Side-chain swaps in a nanobody against an Acinetobacter DUF4041 domain-containing protein

The surface this nanobody covers is largely helical, with exposed leucines and phenylalanines lying among charged and polar side chains. It belongs to a DUF4041 domain-containing protein from Acinetobacter, of which the sequence here may be a single domain. All structures are models, and every effect on binding is predicted from them rather than measured.

Target: MTHVFNSKADLYLSRLRHDNLGELIQSLQDDFILINHYGAAFSYARIHESFLSLRLEELKFAALVLEFKENQQEQQTQMQVHMMEG

Starting nanobody: QVQLQESGGGLVQAGSSLRLACAATGSVSNINIMGWYRQAPGKQRGMVAIIASSGRAAYADSVKGRFTISRDNAKNTVYLQMNSLKPEDTATYYCHADALYFYGGRVNLYDYWGQGTQVTVSS

Predicted structure:
């Protein structure tokens, strides 16, 4: 089950763009919940929340790095993740 | 609730060094990414450096090779060592932290900002 979760996180990292972080965060959270739901149904161990937290941090960090590359132009820092997440 | 307090700013001559520190207090157990941003008068706030909980760091091109970000996770403190300072580094420097915690079966993301510390570099 951990392999499936990590494969999803790797996929979302590869699809990251300057304007889709919020969508990818939500998708990875949904996958985590679903994988743990089916894992419980088949008596597999749950994936710990620290795995989710680490991969979400990785996504956020990568999004900020992408903003560095674009922020050399006059564009304001895009805090779209904060506004969408809450 | 997280509170960020910057320190270490000041007035220095070009070529000098300064070290900024930012201590996080409050509900600090879920702090993930920390960083430094800066804003000069009449300009937009820009990212200077960020550091992940692992210690992986990234920098704006304008400061690479001169500035170093580091963190002490046990103290929830981030540092910015600023060497070879230039007049164009003059700005208010803001500490930033994001926090990520699991609540109600979902992850919640929060951003926190310090009040800022002034760095002034004279020719």

Numbering runs sequentially along each chain, without an antibody scheme. Every swap is made in the binder, on the current lead, which at first is the starting nanobody.

Round 1. I33K replaces a CDR1 isoleucine that packs against target E57, K60, F61 and L64. The predicted effect on binding is strongly negative, and the swap is dropped. The variant cannot be placed reliably on the target. Lysine probably suits this site poorly because it brings a charge against hydrophobic residues and close to the like-charged target K60.

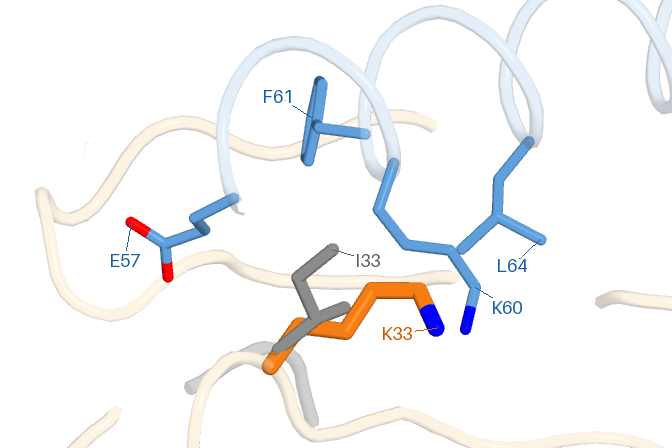
I33K laid onto the starting pose, with the old side chain gray, the new one orange and target E57, K60, F61 and L64 blue. In every panel, a dashed line is a polar contact in that particular model; a bond that most other predictions lack is treated as absent in the text.

Round 2. D111E lengthens a CDR3 aspartate that forms a salt bridge with target K60. In the model, this likely makes the binder neither tighter nor looser, so D111 stays. Glutamate keeps the bridge, suggesting that either acid can reach the flexible lysine, although binder M47 loses target L64 and binder I50 loses target F68.

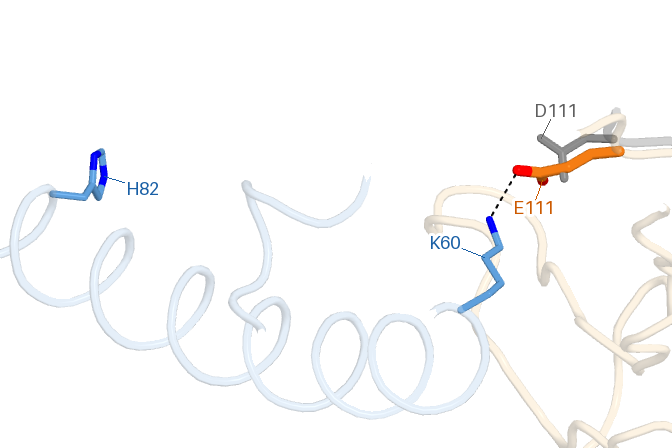
D111E with target K60 and H82.

Round 3. I50L alters a CDR2 residue resting on target F61, L64 and F68, while L109S alters a CDR3 residue that grazes target I25. The binder bearing both is predicted to underperform the current lead and is set aside. L50 gives up target F68, and S109 hydrogen-bonds to target K60. Binder M47 and V107 also lose target L64 and L52, respectively. The new bond may not repay the lost packing, but neither swap can be blamed individually.

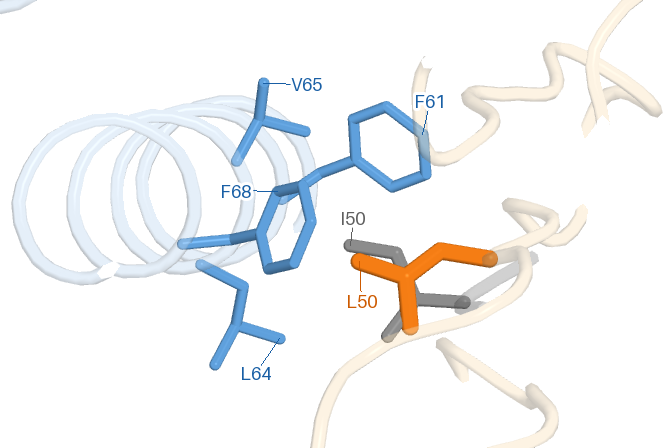
I50L with target F61, L64, V65 and F68.

Round 4. I33F puts a ring at the CDR1 position touching target E57, K60, F61 and L64. V107I enlarges a CDR3 valine that packs on target Q29, L52 and L56 and hydrogen-bonds to Q29 through its backbone. Computed for the pair: much weaker binding, so neither is kept. No dependable pose emerges. The ring may crowd an enclosed site, though this round cannot separate the swaps.

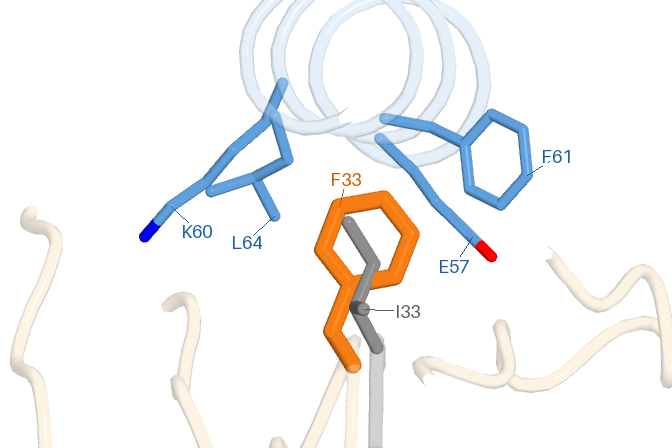
I33F with target E57, K60, F61 and L64.

Round 5. I50V shortens the CDR2 isoleucine on target F61, L64 and F68, and R56I replaces a CDR2 arginine lying against target F61. The model estimates that together they boost binding, and this variant becomes the current lead. V50 retains target F61 and L64 but not F68, while I56 still packs on F61. An uncharged, branched side chain may suit that ring better than arginine does, although the credit belongs to the pair. Since V50 and L50 both forgo target F68, that loss alone is unlikely to explain round 3.

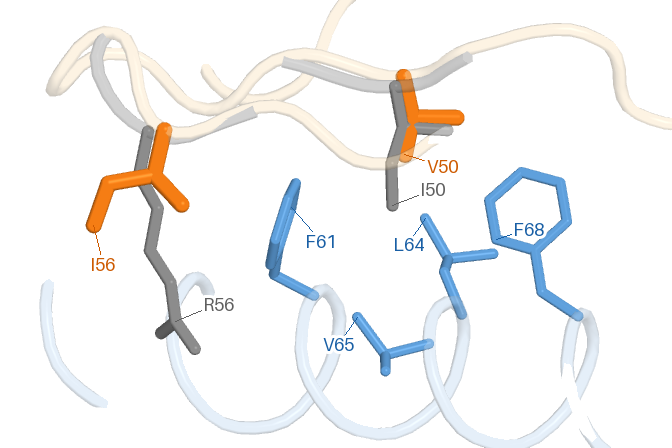
I50V and R56I with target F61, L64, V65 and F68.

Round 6. A57L enlarges a CDR2 alanine at the very edge of target F61. Modelled against the target, the variant shows a large loss in affinity and is discarded. Its placement is uncertain, leaving no contacts to explain the result. Leucine may disturb the loop that presents neighbouring binder residues to the target.

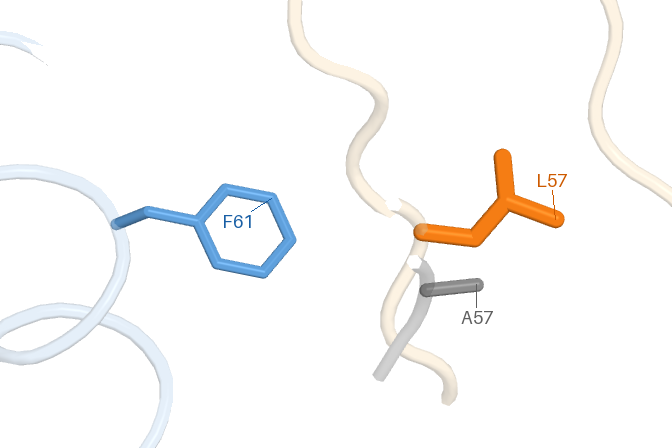
A57L with target F61.

Round 7. A58Y replaces a CDR2 alanine that packs on target F68 in the current lead. Its computed effect on binding is negative, and alanine remains. Tyrosine reaches target F61, V65, F68 and K69, but binder M47 loses target E67 and binder V50 loses target L64. The ring may act as a wedge, gaining contacts at its neighbours' expense.

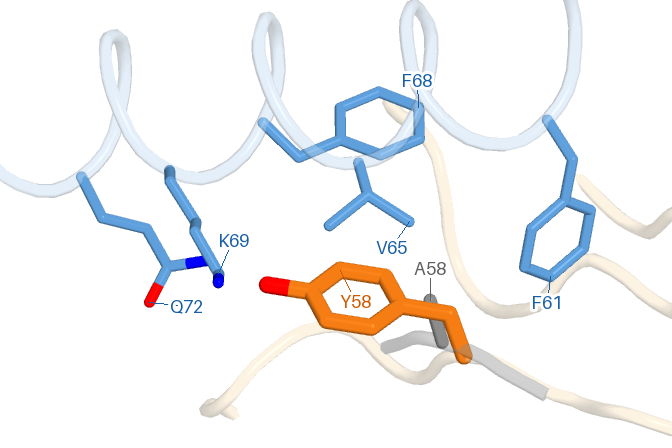
A58Y with target F61, V65, F68, K69 and Q72.

Round 8. N32P changes a CDR1 asparagine that leans on target E57. The prediction is a looser binder than the current lead, which stands. Proline still touches target E57, but the adjacent binder I33 no longer does. Proline restricts the backbone and lacks an amide hydrogen, so it may shift the loop.

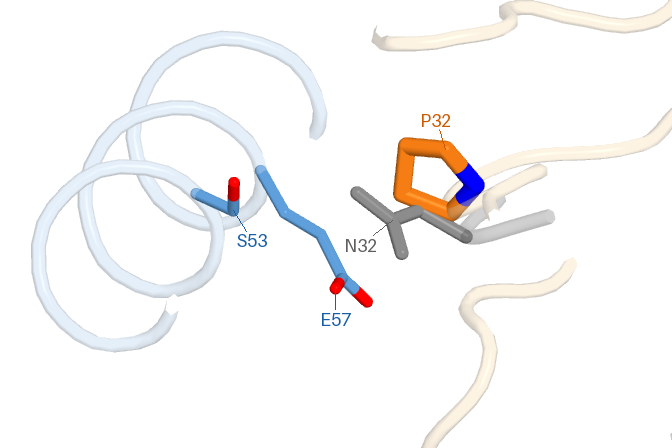
N32P with target S53 and E57.

Round 9. S53A removes a hydroxyl from a CDR2 serine that hydrogen-bonds to target E57 through both side chain and backbone. A58I enlarges the alanine on target F68. The binder bearing both is predicted to fall far short of the current lead and is not retained. The model finds no trustworthy arrangement. A lost hydrogen bond, crowding at binder position 58, or both could be responsible.

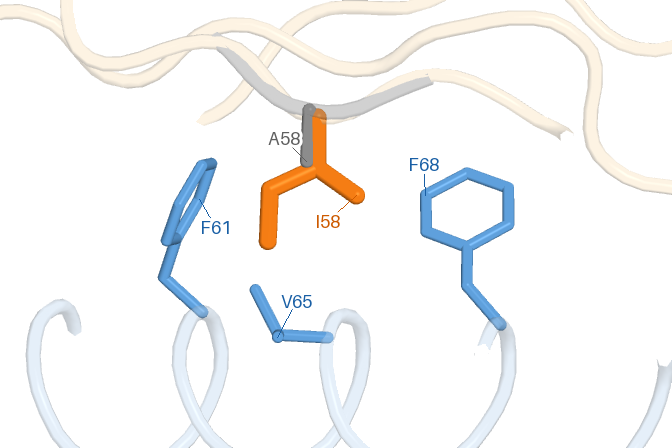
A58I laid onto the current lead's pose, with target F61, V65 and F68.

Round 10. L100D substitutes an acid for a CDR3 leucine that packs on target S53. Computed for this swap: tighter binding, making the variant the current lead. Aspartate hydrogen-bonds to target S53. The gain probably comes from giving that hydroxyl a polar partner, which leucine's side chain cannot be.

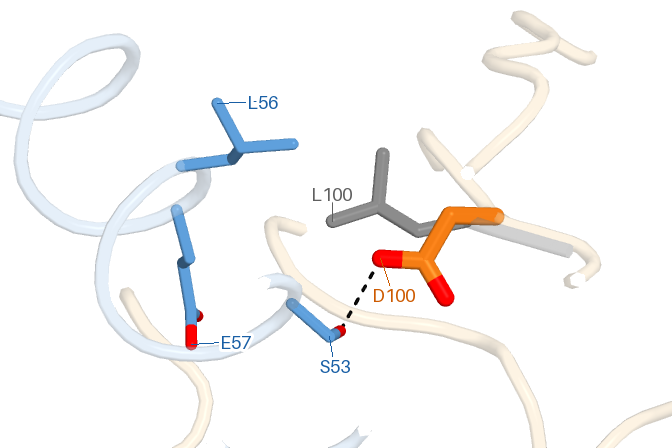
L100D with target S53, L56 and E57.

Round 11. V50S makes the CDR2 contact with target F61 and L64 polar, and D100K reverses the charge of the CDR3 residue bonded to target S53. The model estimates sharply diminished binding, and both are rejected. S50 only brushes its hydrophobic partners, and K100 touches target S53 without the hydrogen bond. Binder M47 and L109 lose target E67 and I25, respectively. Target K60 gains packing from binder D98 and a salt bridge from binder D111, apparently too little to compensate. Either swap could account for the decline.

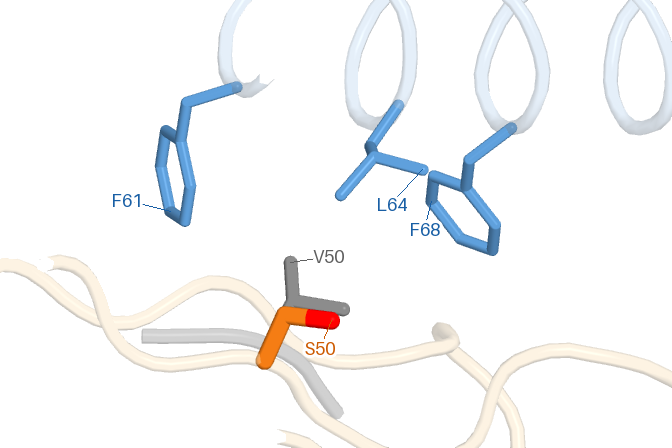
V50S with target F61, L64 and F68.

Round 12. V107H replaces the CDR3 valine that packs on target L52 and L56 and bonds through its backbone to target Q29. The variant has a predicted loss in affinity, so valine stays. Histidine preserves those contacts and adds target S53, while binder F102 loses target F32. A polar ring may be a poorer match for the leucines than an aliphatic side chain.

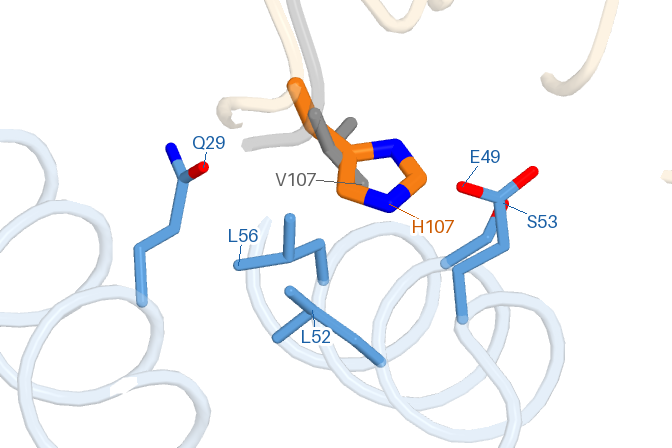
V107H with target Q29, E49, L52, S53 and L56.

Round 13. N32L changes the CDR1 residue against target E57, and I33G strips away the side chain touching target E57, K60, F61 and L64. Their modelled effect on binding is strongly negative, and neither is adopted. No convincing pose is found. Glycine would leave a gap and loosen the loop, a plausible cause, although N32L may contribute.

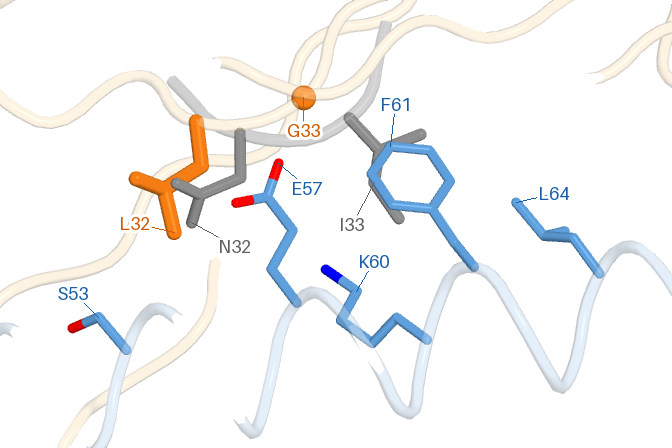
I33G and N32L with target S53, E57, K60, F61 and L64.

Round 14. F102Y adds a hydroxyl to the CDR3 ring resting on target F32 and E49. This is expected to leave the binder neither tighter nor looser, and F102 remains. Tyrosine keeps target E49 but loses F32. That contact therefore seems dispensable, and its loss is unlikely to explain round 12 by itself.

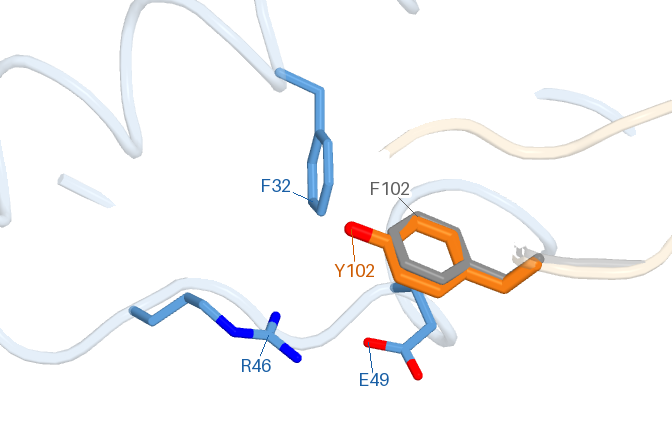
F102Y with target F32, R46 and E49.

Round 15. A57V changes the CDR2 alanine that skims target F61. The binder bearing it is predicted to perform like the current lead, which is retained. Valine makes similarly marginal contact. Set beside A57L, this suggests room for a compact side chain but not a longer one, though the contacts do not show why.

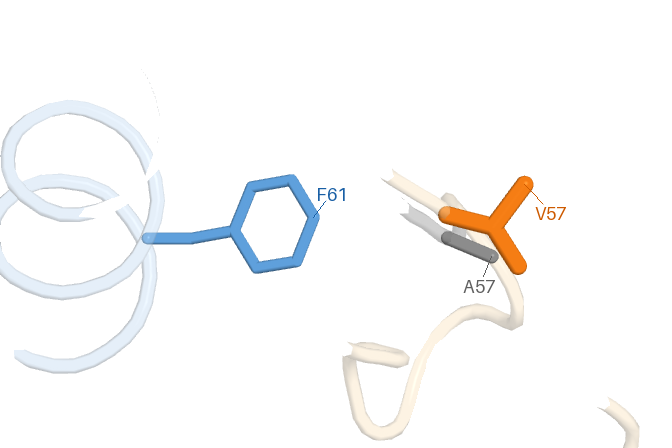
A57V with target F61.

Round 16. N32S shortens the CDR1 asparagine beside target E57. Computed for this swap: essentially unaltered binding, so it is not carried forward. Serine trades that packing for a hydrogen bond to target K60. The exchange appears even, consistent with proline's difficulty lying in the backbone.

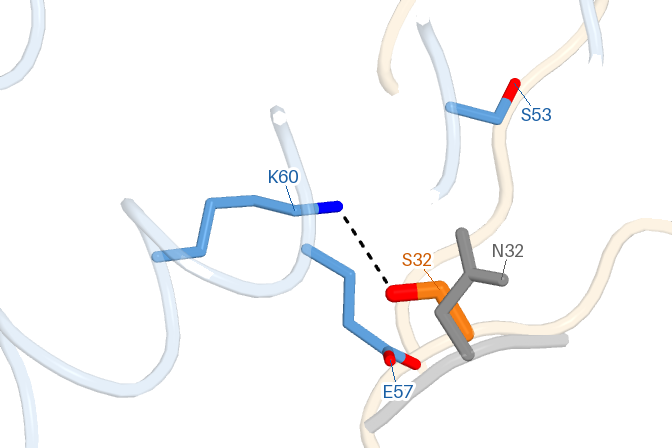
N32S with target S53, E57 and K60.

Round 17. Y59F removes the hydroxyl from a CDR2 tyrosine that scarcely meets target F68. V107I extends the CDR3 valine on target L52 and L56, whose backbone bonds to target Q29. The model estimates no appreciable change in binding, and the current lead stands. F59 stays peripheral, while I107 keeps valine's contacts and adds target S53. Isoleucine's apparent tolerance here points to I33F as the likelier problem in round 4, although the backgrounds differ.

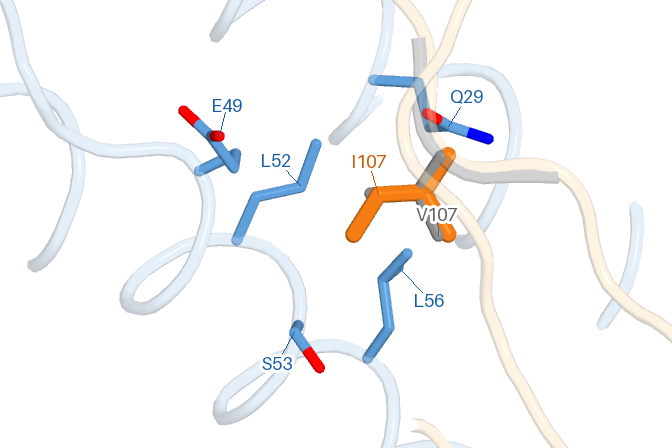
V107I with target Q29, E49, L52, S53 and L56.

The best design overall is that of round 10, carrying I50V, R56I and L100D. It is predicted to bind far better than the starting nanobody, with moderate confidence in the modelled interface.

Final nanobody: QVQLQESGGGLVQAGSSLRLACAATGSVSNINIMGWYRQAPGKQRGMVAVIASSGIAAYADSVKGRFTISRDNAKNTVYLQMNSLKPEDTATYYCHADADYFYGGRVNLYDYWGQGTQVTVSS

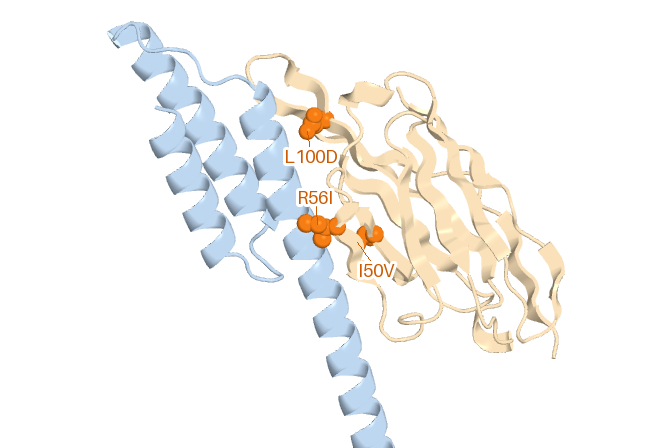
The final complex, with the target pale blue, the binder pale orange and side chains that differ from the start as orange spheres.

Against this target, the predictions favor compact hydrophobic side chains over the patch formed by target F61, L64 and F68. Binder I33, V50 and I56 cover it together with A52, A58 and framework M47 and A60, although the last two and A52 are never varied. Valine or isoleucine at binder position 107 suits target L52 and L56, with its backbone bonded to target Q29, and either phenylalanine or tyrosine serves at position 102. The polar residues nearby call for matching partners: binder D100 for target S53, the best-isolated gain, binder S53 for target E57, and an acid such as binder D98 for target K60.

The predictions disfavor replacing binder I33, since every variant that does so fares far worse, though only lysine is tested alone. They also argue against proline at binder position 32, leucine at 57, bulk at 58 and histidine at 107. Added contacts appear to be worth little when they displace the packing around them.